Designing a nanobody against a Mesorhizobium DUF982 protein

The target is a DUF982 domain-containing protein from Mesorhizobium: MKTKRPGIRNGVSHVEGAAEELMAWDTKGPKWTKAVQSCVDAFEGRASPQEVREAFEAAAKEANVYLSPE

The starting nanobody, numbered sequentially rather than by an antibody scheme: QVQLQESGGGLEQAGDSLRLSCAASGLTSNVLIDGWFRQAPGKEREFVAYIVARSGYTYYTNSVKGRFTISRDNAKNTVYLQMNSLKPEDTAVYYCARLDRSRYSGSRRISSYWGQGTQVTVSS

A model of the two together, with the target as the first chain:
């Protein structure tokens, strides 16, 4: 997901935003499944925001979604 | 395997309130996240709100914060969207969505489901 907003859409910076995006995606492969699980784990205190970010980025590559400009 | 059905849509005046329901049927037992999305004519579908089933955590898009409330009734396997202080820009087809994991499967697969939508129209 590309974004120009500071802090929220410069790459997904928090668990809430990741979950929002994952629910909307059409592509639901193995990386998507891991990303959803990491969000649920984070809501329950079993995963860090960094773990969610990494899983979300892998899911975005799987879905051909560009997360950040390089 | 899971079917979601929205209800409660209709024609309202600005400032009114409306409650949408999303009832789930079929073989499901481990709901992870329920949510609402909406799509206005000529626009892309946009996120409205979600609720994390186990923790009860809720999250809203900015334009509905303070006006809309998402909730669940676990006994009825139903999710609600209470929409207060309706505005014409809330006019859209509202879809419920669910992320679910089968507790009877060793695969830990997560499936997603969408309802068919219910129309909400708000006139000034």
């Amino acid at each position: 997901m590309k974004t120009k907003r500071p802090g929220i859409r410069n790459g997904v910076s928090h668990v809430e935003g990741a979950a929002e995006e994952l629910m909307a995606w059409d592509t639901k492969g193995p990386k998507w499944t891991k990303a959803v699980q990491s969000c649920v784990d984070a809501f329950e205190g079993r995963a860090s925001p960094q773990e969610v970010r990494e899983a979300f980025e892998a899911a975005a590559k799987e879905a051909n979604v560009y997360l950040s400009p390089e | 395997q899971v079917q979601l059905q929205e209800s409660g849509g209709g024609l309202e005046q600005a400032g009114d309130s409306l409650r949408l329901s999303c009832a789930a049927s079929g073989l499901t037992s481990n709901v992870l996240i329920d949510g609402w999305f909406r799509q206005a004519p000529g626009k892309e579908r946009e996120f409205v709100a979600y609720i994390v089933a186990r923790s009860g955590y809720t999250y809203y898009t900015n334009s509905v914060k303070g006006r809309f409330t998402i909730s669940r009734d676990n006994a009825k396997n139903t999710v609600y969207l209470q929409m207060n202080s309706l505005k014409p820009e809330d006019t859209a087809v509202y879809y419920c969505a669910r992320l679910d994991r089968s507790r009877y499967s060793g695969s830990r697969r997560i499936s997603s489901y969408w309802g068919q939508g219910t129309q909400v129209t708000v006139s000034s």

Every structure and binding effect here is computed, not measured.

What do the nanobody mutations V52I and S55M do in CDR2, where Val52 rests on the target's Phe43 and Ser55 grazes it?

Prediction: Computed binding is much weaker than at the start. No reliable complex emerges, so contacts cannot say why.

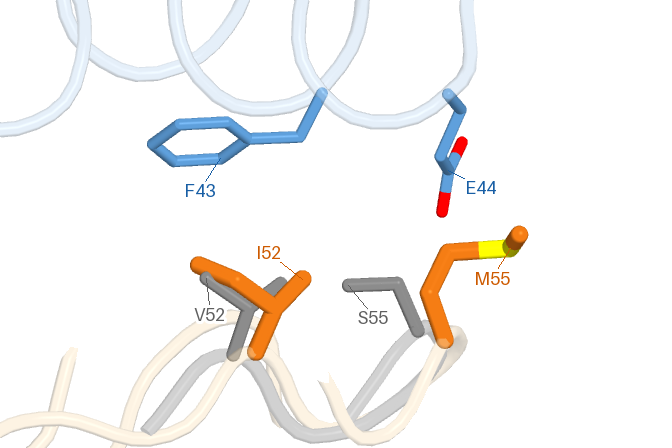
V52I and S55M near target Phe43 and Glu44, with old side chains gray, new ones orange and target residues blue. These views use one predicted model apiece and draw its polar contacts as dashes; the discussion ignores those that don't recur across predictions.

How about Y57R, R101V and S112D, when Tyr57 touches target Phe43 and hydrogen-bonds to Glu16, Arg101 bonds to target Gln37, and Ser112 meets target Lys28?

Prediction: The design underperforms badly in silico, with no settled placement. Replacing two hydrogen-bonded side chains may be responsible.

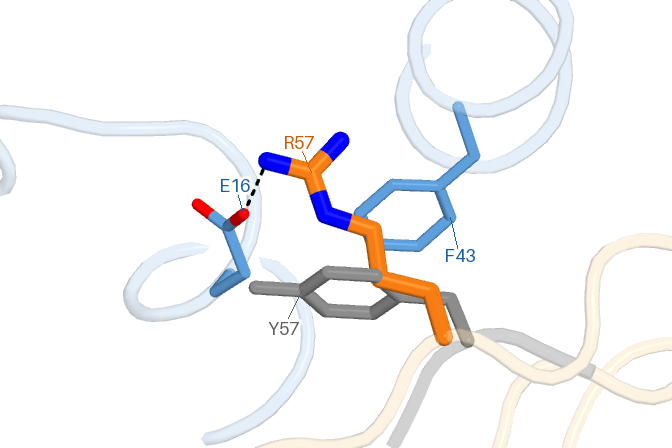
Y57R beside target Glu16 and Phe43.

What follows from R101S, Y104D and G106D in CDR3, where, of the three, only Arg101 steadily touches the target, at Gln37?

Prediction: Modelled binding is weaker. None of the new residues holds a contact, so the lost Gln37 hydrogen bond is a plausible cause.

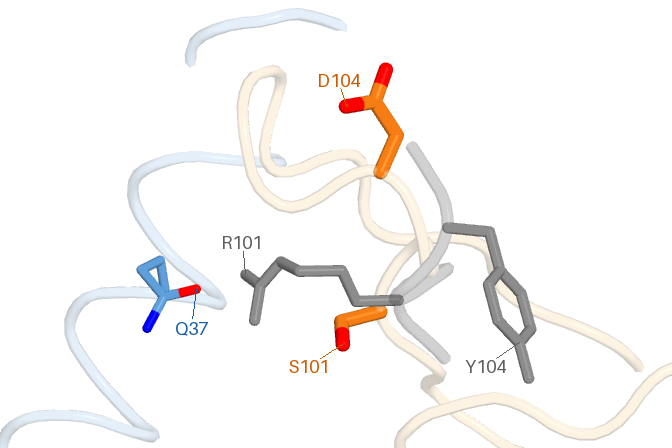
R101S and Y104D with target Gln37.

What if V52I and S55M, both facing target Phe43, are combined with Y104D, whose tyrosine makes no lasting contact?

Prediction: This design outperforms the start in silico and becomes the incumbent. Ile52 and Met55 both pack against Phe43, probably burying more of its ring. Yet the pair alone does poorly, and contacts do not explain the rescue by Asp104, which has no steady target partner.

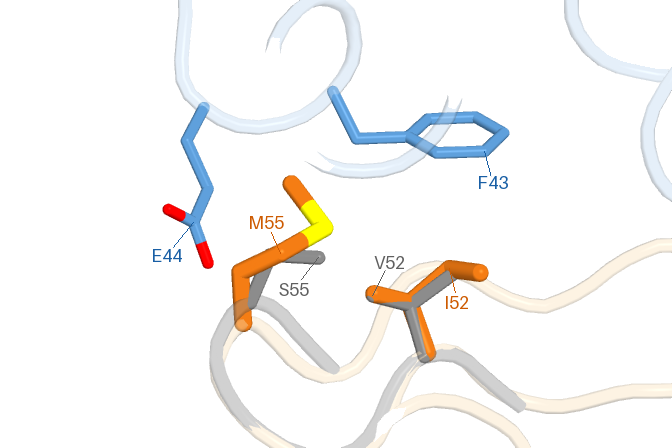
V52I and S55M beside target Phe43 and Glu44.

With that set carried forward, how do I52V and A97W fare, given that Ile52 lies on target Phe43 and Ala97 brushes target Met23?

Prediction: Expected binding is far weaker, and the complex is uncertain. Valine at 52 is tolerated in the starting design, so suspicion falls on the bulky tryptophan.

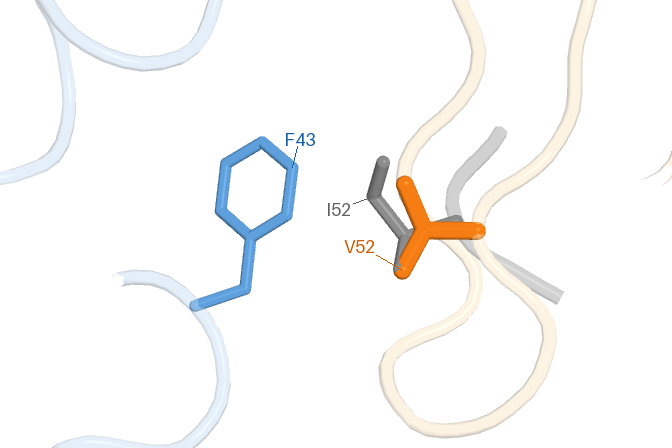
I52V next to target Phe43.

Binder Gly35 skims target Met23, and Tyr59 leans on target Glu16 and Glu20. What comes of G35S and Y59F?

Prediction: The pair greatly underperforms in silico, lacking a dependable binding mode. Serine may crowd a tight space, or phenylalanine may be too nonpolar beside two glutamates.

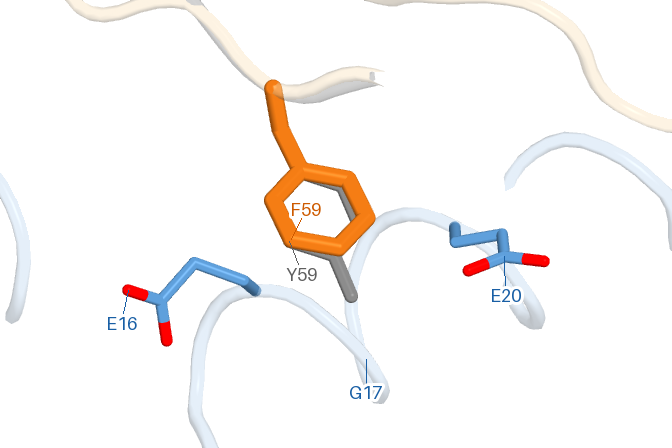
Y59F, overlaid on the earlier pose, near target Glu16 and Glu20.

What about I52V, M55S and R101L, which replace two residues covering target Phe43 and the arginine bonded to target Gln37?

Prediction: Computed binding is much weaker. Val52 still meets Phe43, but Ser55 hardly reaches it and Leu101 only grazes Gln37. Thinner packing and the missing hydrogen bond could both contribute.

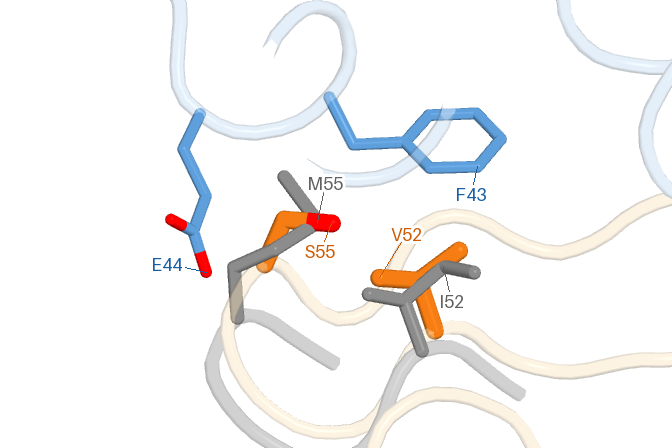
I52V and M55S with target Phe43 and Glu44.

Binder Leu32 touches target Val40. Tyr50 hydrogen-bonds to the target's Glu16 backbone and spans its Ala19, Glu20, Met23 and Phe43, while the binder's Tyr57 also bonds to Glu16. Where do L32D, Y50F and Y57V lead?

Prediction: The design underperforms by a wide margin in silico, and its placement is doubtful. Losing both hydroxyls and putting a charge beside a nonpolar valine are likely costs.

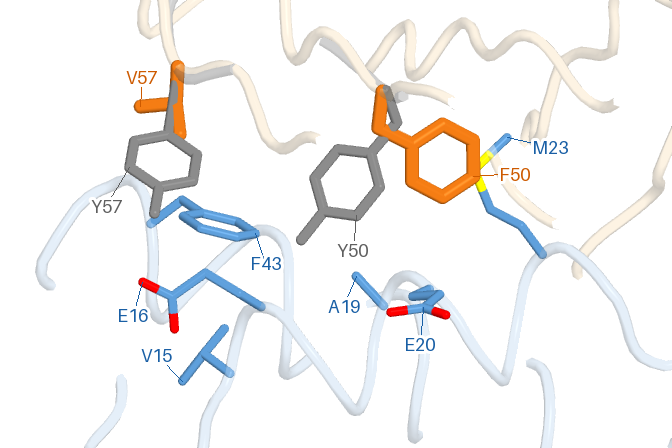
Y50F and Y57V, overlaid on the earlier pose, near target Glu16, Met23 and Phe43.

How do Y50F and Y57H, at those Glu16-bonded tyrosines, combine with L99V, whose leucine sits against target Met23, Trp32 and Val36?

Prediction: Modelled binding is far weaker. Both hydrogen bonds to Glu16 vanish, Val99 keeps only Met23, and binder Met55 stops packing against target Phe43. The smaller side chains apparently cannot span this surface.

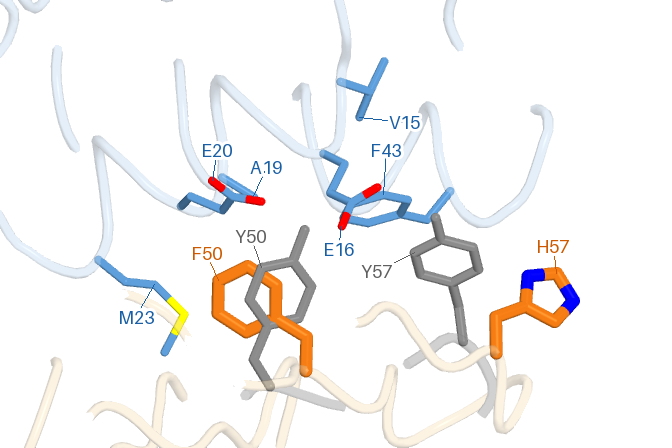
Y50F and Y57H among target Glu16, Glu20, Met23 and Phe43.

What happens with Y50N and S112W, changing the tyrosine that stretches from target Glu16 to Phe43 and the serine against target Lys28?

Prediction: In silico this heavily underperforms, giving no trustworthy complex. Asparagine probably cannot replace the ring's packing, and tryptophan may be too large.

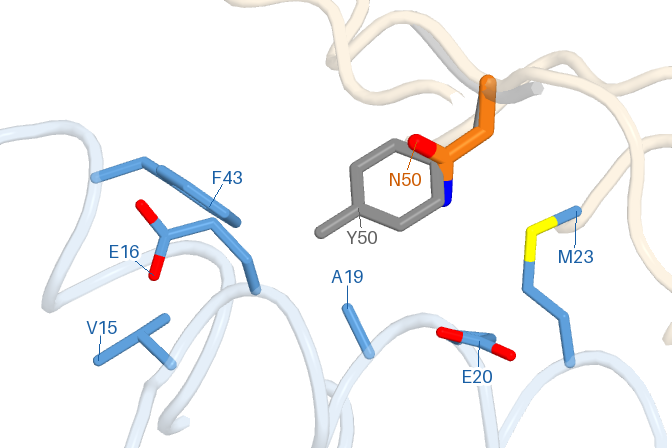
Y50N, overlaid on the earlier pose, with target Glu16, Met23 and Phe43.

Binder Arg54 forms a salt bridge with target Glu44 but lies near the target's like-charged Arg46, and Arg101 bonds to target Gln37. What do R54H and R101N bring?

Prediction: Expected binding is weaker. His54 hydrogen-bonds to Glu44, while Asn101 scarcely reaches Gln37. Shortening residue 101 may be the cost, though the effects are not separated.

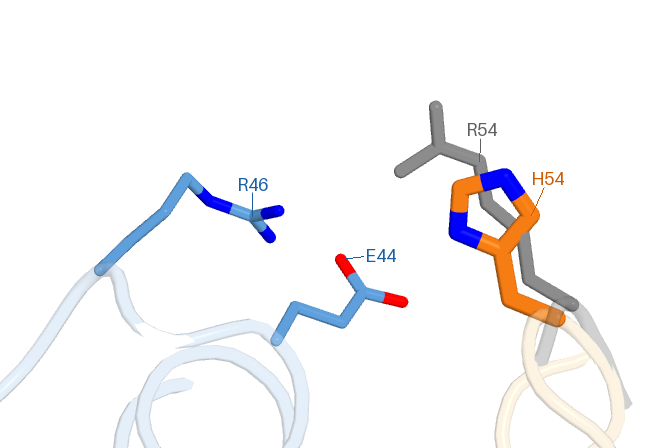
R54H beside target Glu44 and Arg46.

How do Y57H and A97L fare, when Tyr57 bonds to target Glu16 and rests on Phe43, and Ala97 grazes target Met23?

Prediction: The design severely underperforms in silico and finds no convincing position. Histidine may fall short of Glu16, and leucine may overfill the space near Met23.

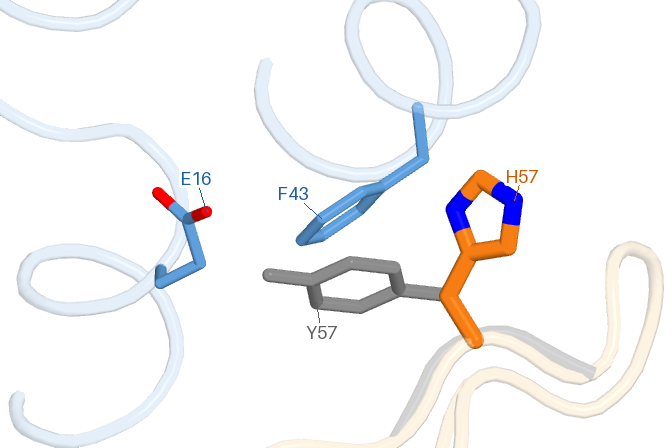
Y57H, overlaid on the earlier pose, beside target Glu16 and Phe43.

And R54S with S112D, replacing the arginine near target Glu44 and Arg46 and the serine on target Lys28?

Prediction: Computed binding is stronger, making this the incumbent. Ser54 hydrogen-bonds to Glu44, Asp112 forms a salt bridge with Lys28, and binder Ile33 gains contact with target Val40. Better charge matching is a reasonable explanation, with repulsion removed at one site and attraction added at the other.

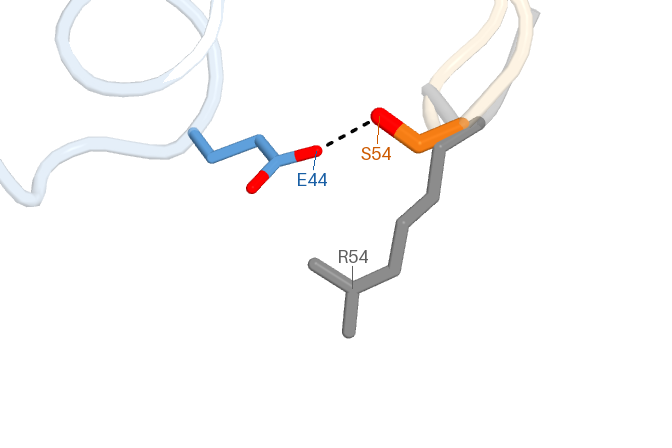
R54S at target Glu44, with the old binder overlaid on the new pose.

What do Y59H and A97V do, with Tyr59 against target Glu16 and Glu20 and Ala97 just reaching target Met23?

Prediction: The design outperforms the incumbent in silico and replaces it. His59 stays on Glu16 and hydrogen-bonds to Glu20, while Val97 still only brushes Met23. The new bond may explain the gain, although valine could also help.

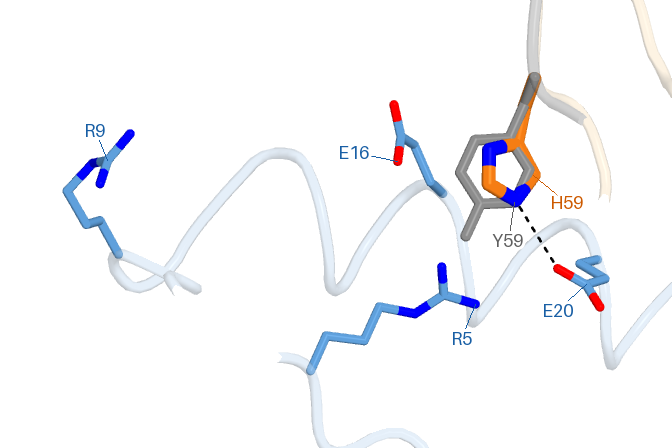
Y59H among target Arg5, Arg9, Glu16 and Glu20.

Binder Tyr50 bonds to the target's Glu16 backbone, Leu99 covers target Met23, Trp32 and Val36, and Arg109 skims target Thr33. What follows from Y50R, L99R and R109K?

Prediction: Modelled binding is far weaker, with no reliable arrangement. Two charged arginines probably suit the nonpolar surface around Met23 poorly.

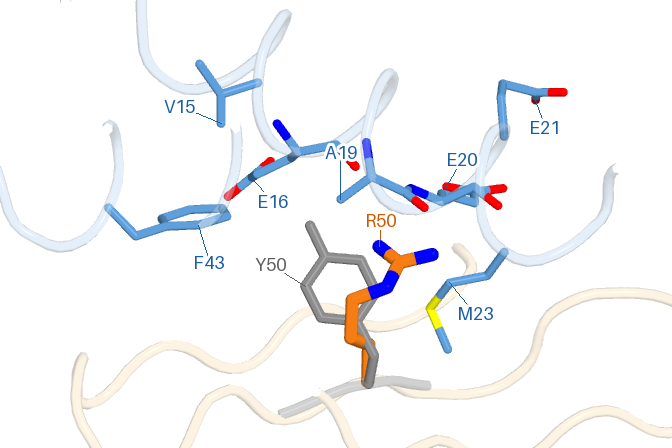
Y50R, overlaid on the earlier pose, near target Glu16, Glu20, Met23 and Phe43.

What about L32T and R101L, where Leu32 lightly meets target Val36, Gln37 and Val40, and Arg101 hydrogen-bonds to that glutamine?

Prediction: The pair greatly underperforms in silico. Leu101 lies against all three target residues but loses the hydrogen bond, Thr32 holds no contact, and binder Leu99 stops packing against target Met23 and Val36. The added packing seemingly cannot repay these losses.

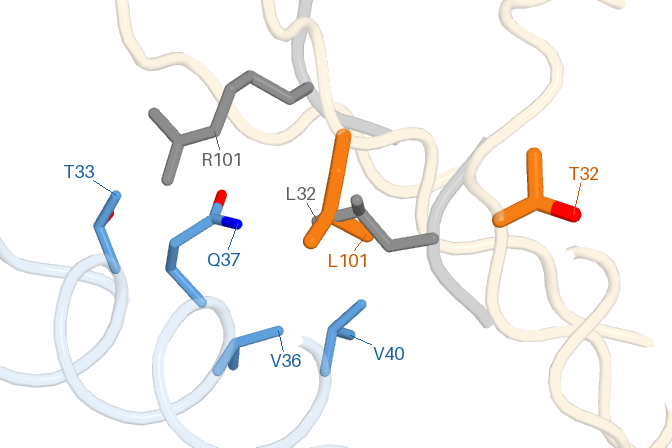
R101L and L32T with target Thr33, Val36, Gln37 and Val40.

In CDR1, Leu32 brushes the target and Ile33 rests on its Met23 and Val40. Tyr57 touches target Val12 and Phe43 and bonds to Glu16. Where do L32A, I33L and Y57R lead?

Prediction: Expected binding is much weaker, and the complex is unresolved. Arginine's attraction to Glu16 may not substitute for tyrosine's fit, though the CDR1 mutations could share the blame.

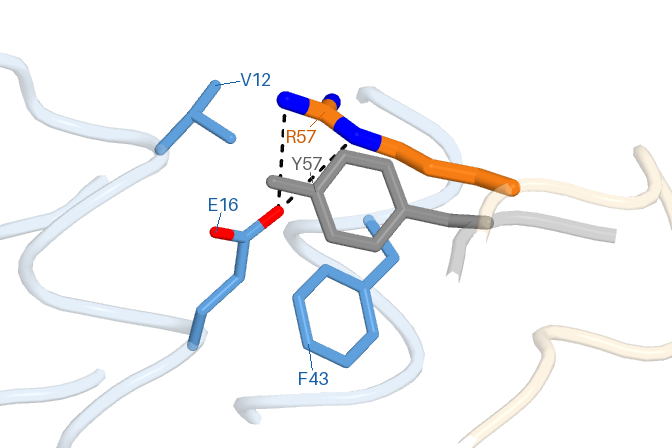
Y57R beside target Val12, Glu16 and Phe43.

What comes of I52T, Y57K and V97I, given that Ile52 sits on target Phe43, Tyr57 spans target Val12, Glu16 and Phe43, and Val97 grazes target Met23?

Prediction: In silico the design underperforms by far. Thr52 adds a hydrogen bond to target Glu44 and Ile97 presses on Met23, but Lys57 keeps only Phe43. Binder Ser54 and Met55 also lose their holds on Glu44 and Phe43, respectively, suggesting an unfavorable shift of CDR2.

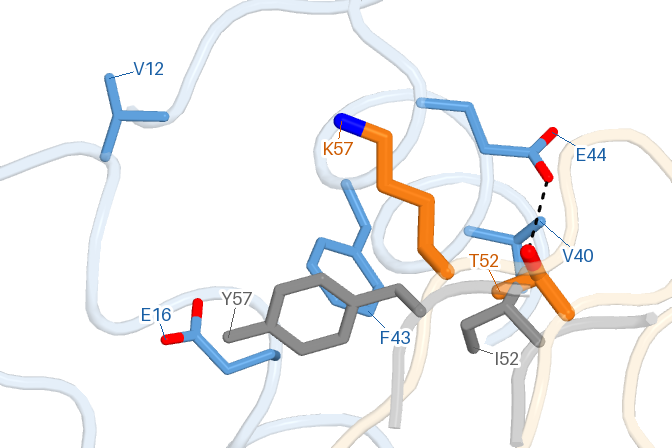
Y57K and I52T near target Val12, Glu16, Phe43 and Glu44.

The best design overall carries V52I, R54S, S55M, Y59H, A97V, Y104D and S112D, and its predicted binding is far stronger than the start's: QVQLQESGGGLEQAGDSLRLSCAASGLTSNVLIDGWFRQAPGKEREFVAYIIASMGYTHYTNSVKGRFTISRDNAKNTVYLQMNSLKPEDTAVYYCVRLDRSRDSGSRRISDYWGQGTQVTVSS

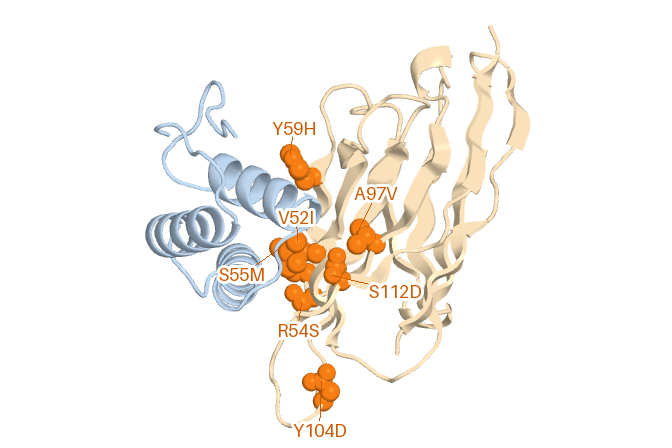
The final complex, with the target pale blue, the binder pale orange and the mutated side chains as orange spheres.

What, then, does this target want? The predictions favor nonpolar cover for its helices: binder Ile33, Phe37 and Leu99 on target Met23, Leu99 and Ile110 on target Trp32 and Val36, and Ile52 and Met55 on target Phe43, a pair that helps only alongside binder Asp104. Tyrosines at binder positions 50 and 57 appear central, combining ring packing with hydrogen bonds to target Glu16.

Around that core, the predictions favor matched polar partners: binder His59 for target Glu20, Ser54 for target Glu44, Arg101 for target Gln37 and Asp112 for target Lys28. They disfavor designs that replace either tyrosine or Arg101, shorten or charge Leu99, or put anything larger than valine at binder position 97, although each of these mutations is seen only in combination with others.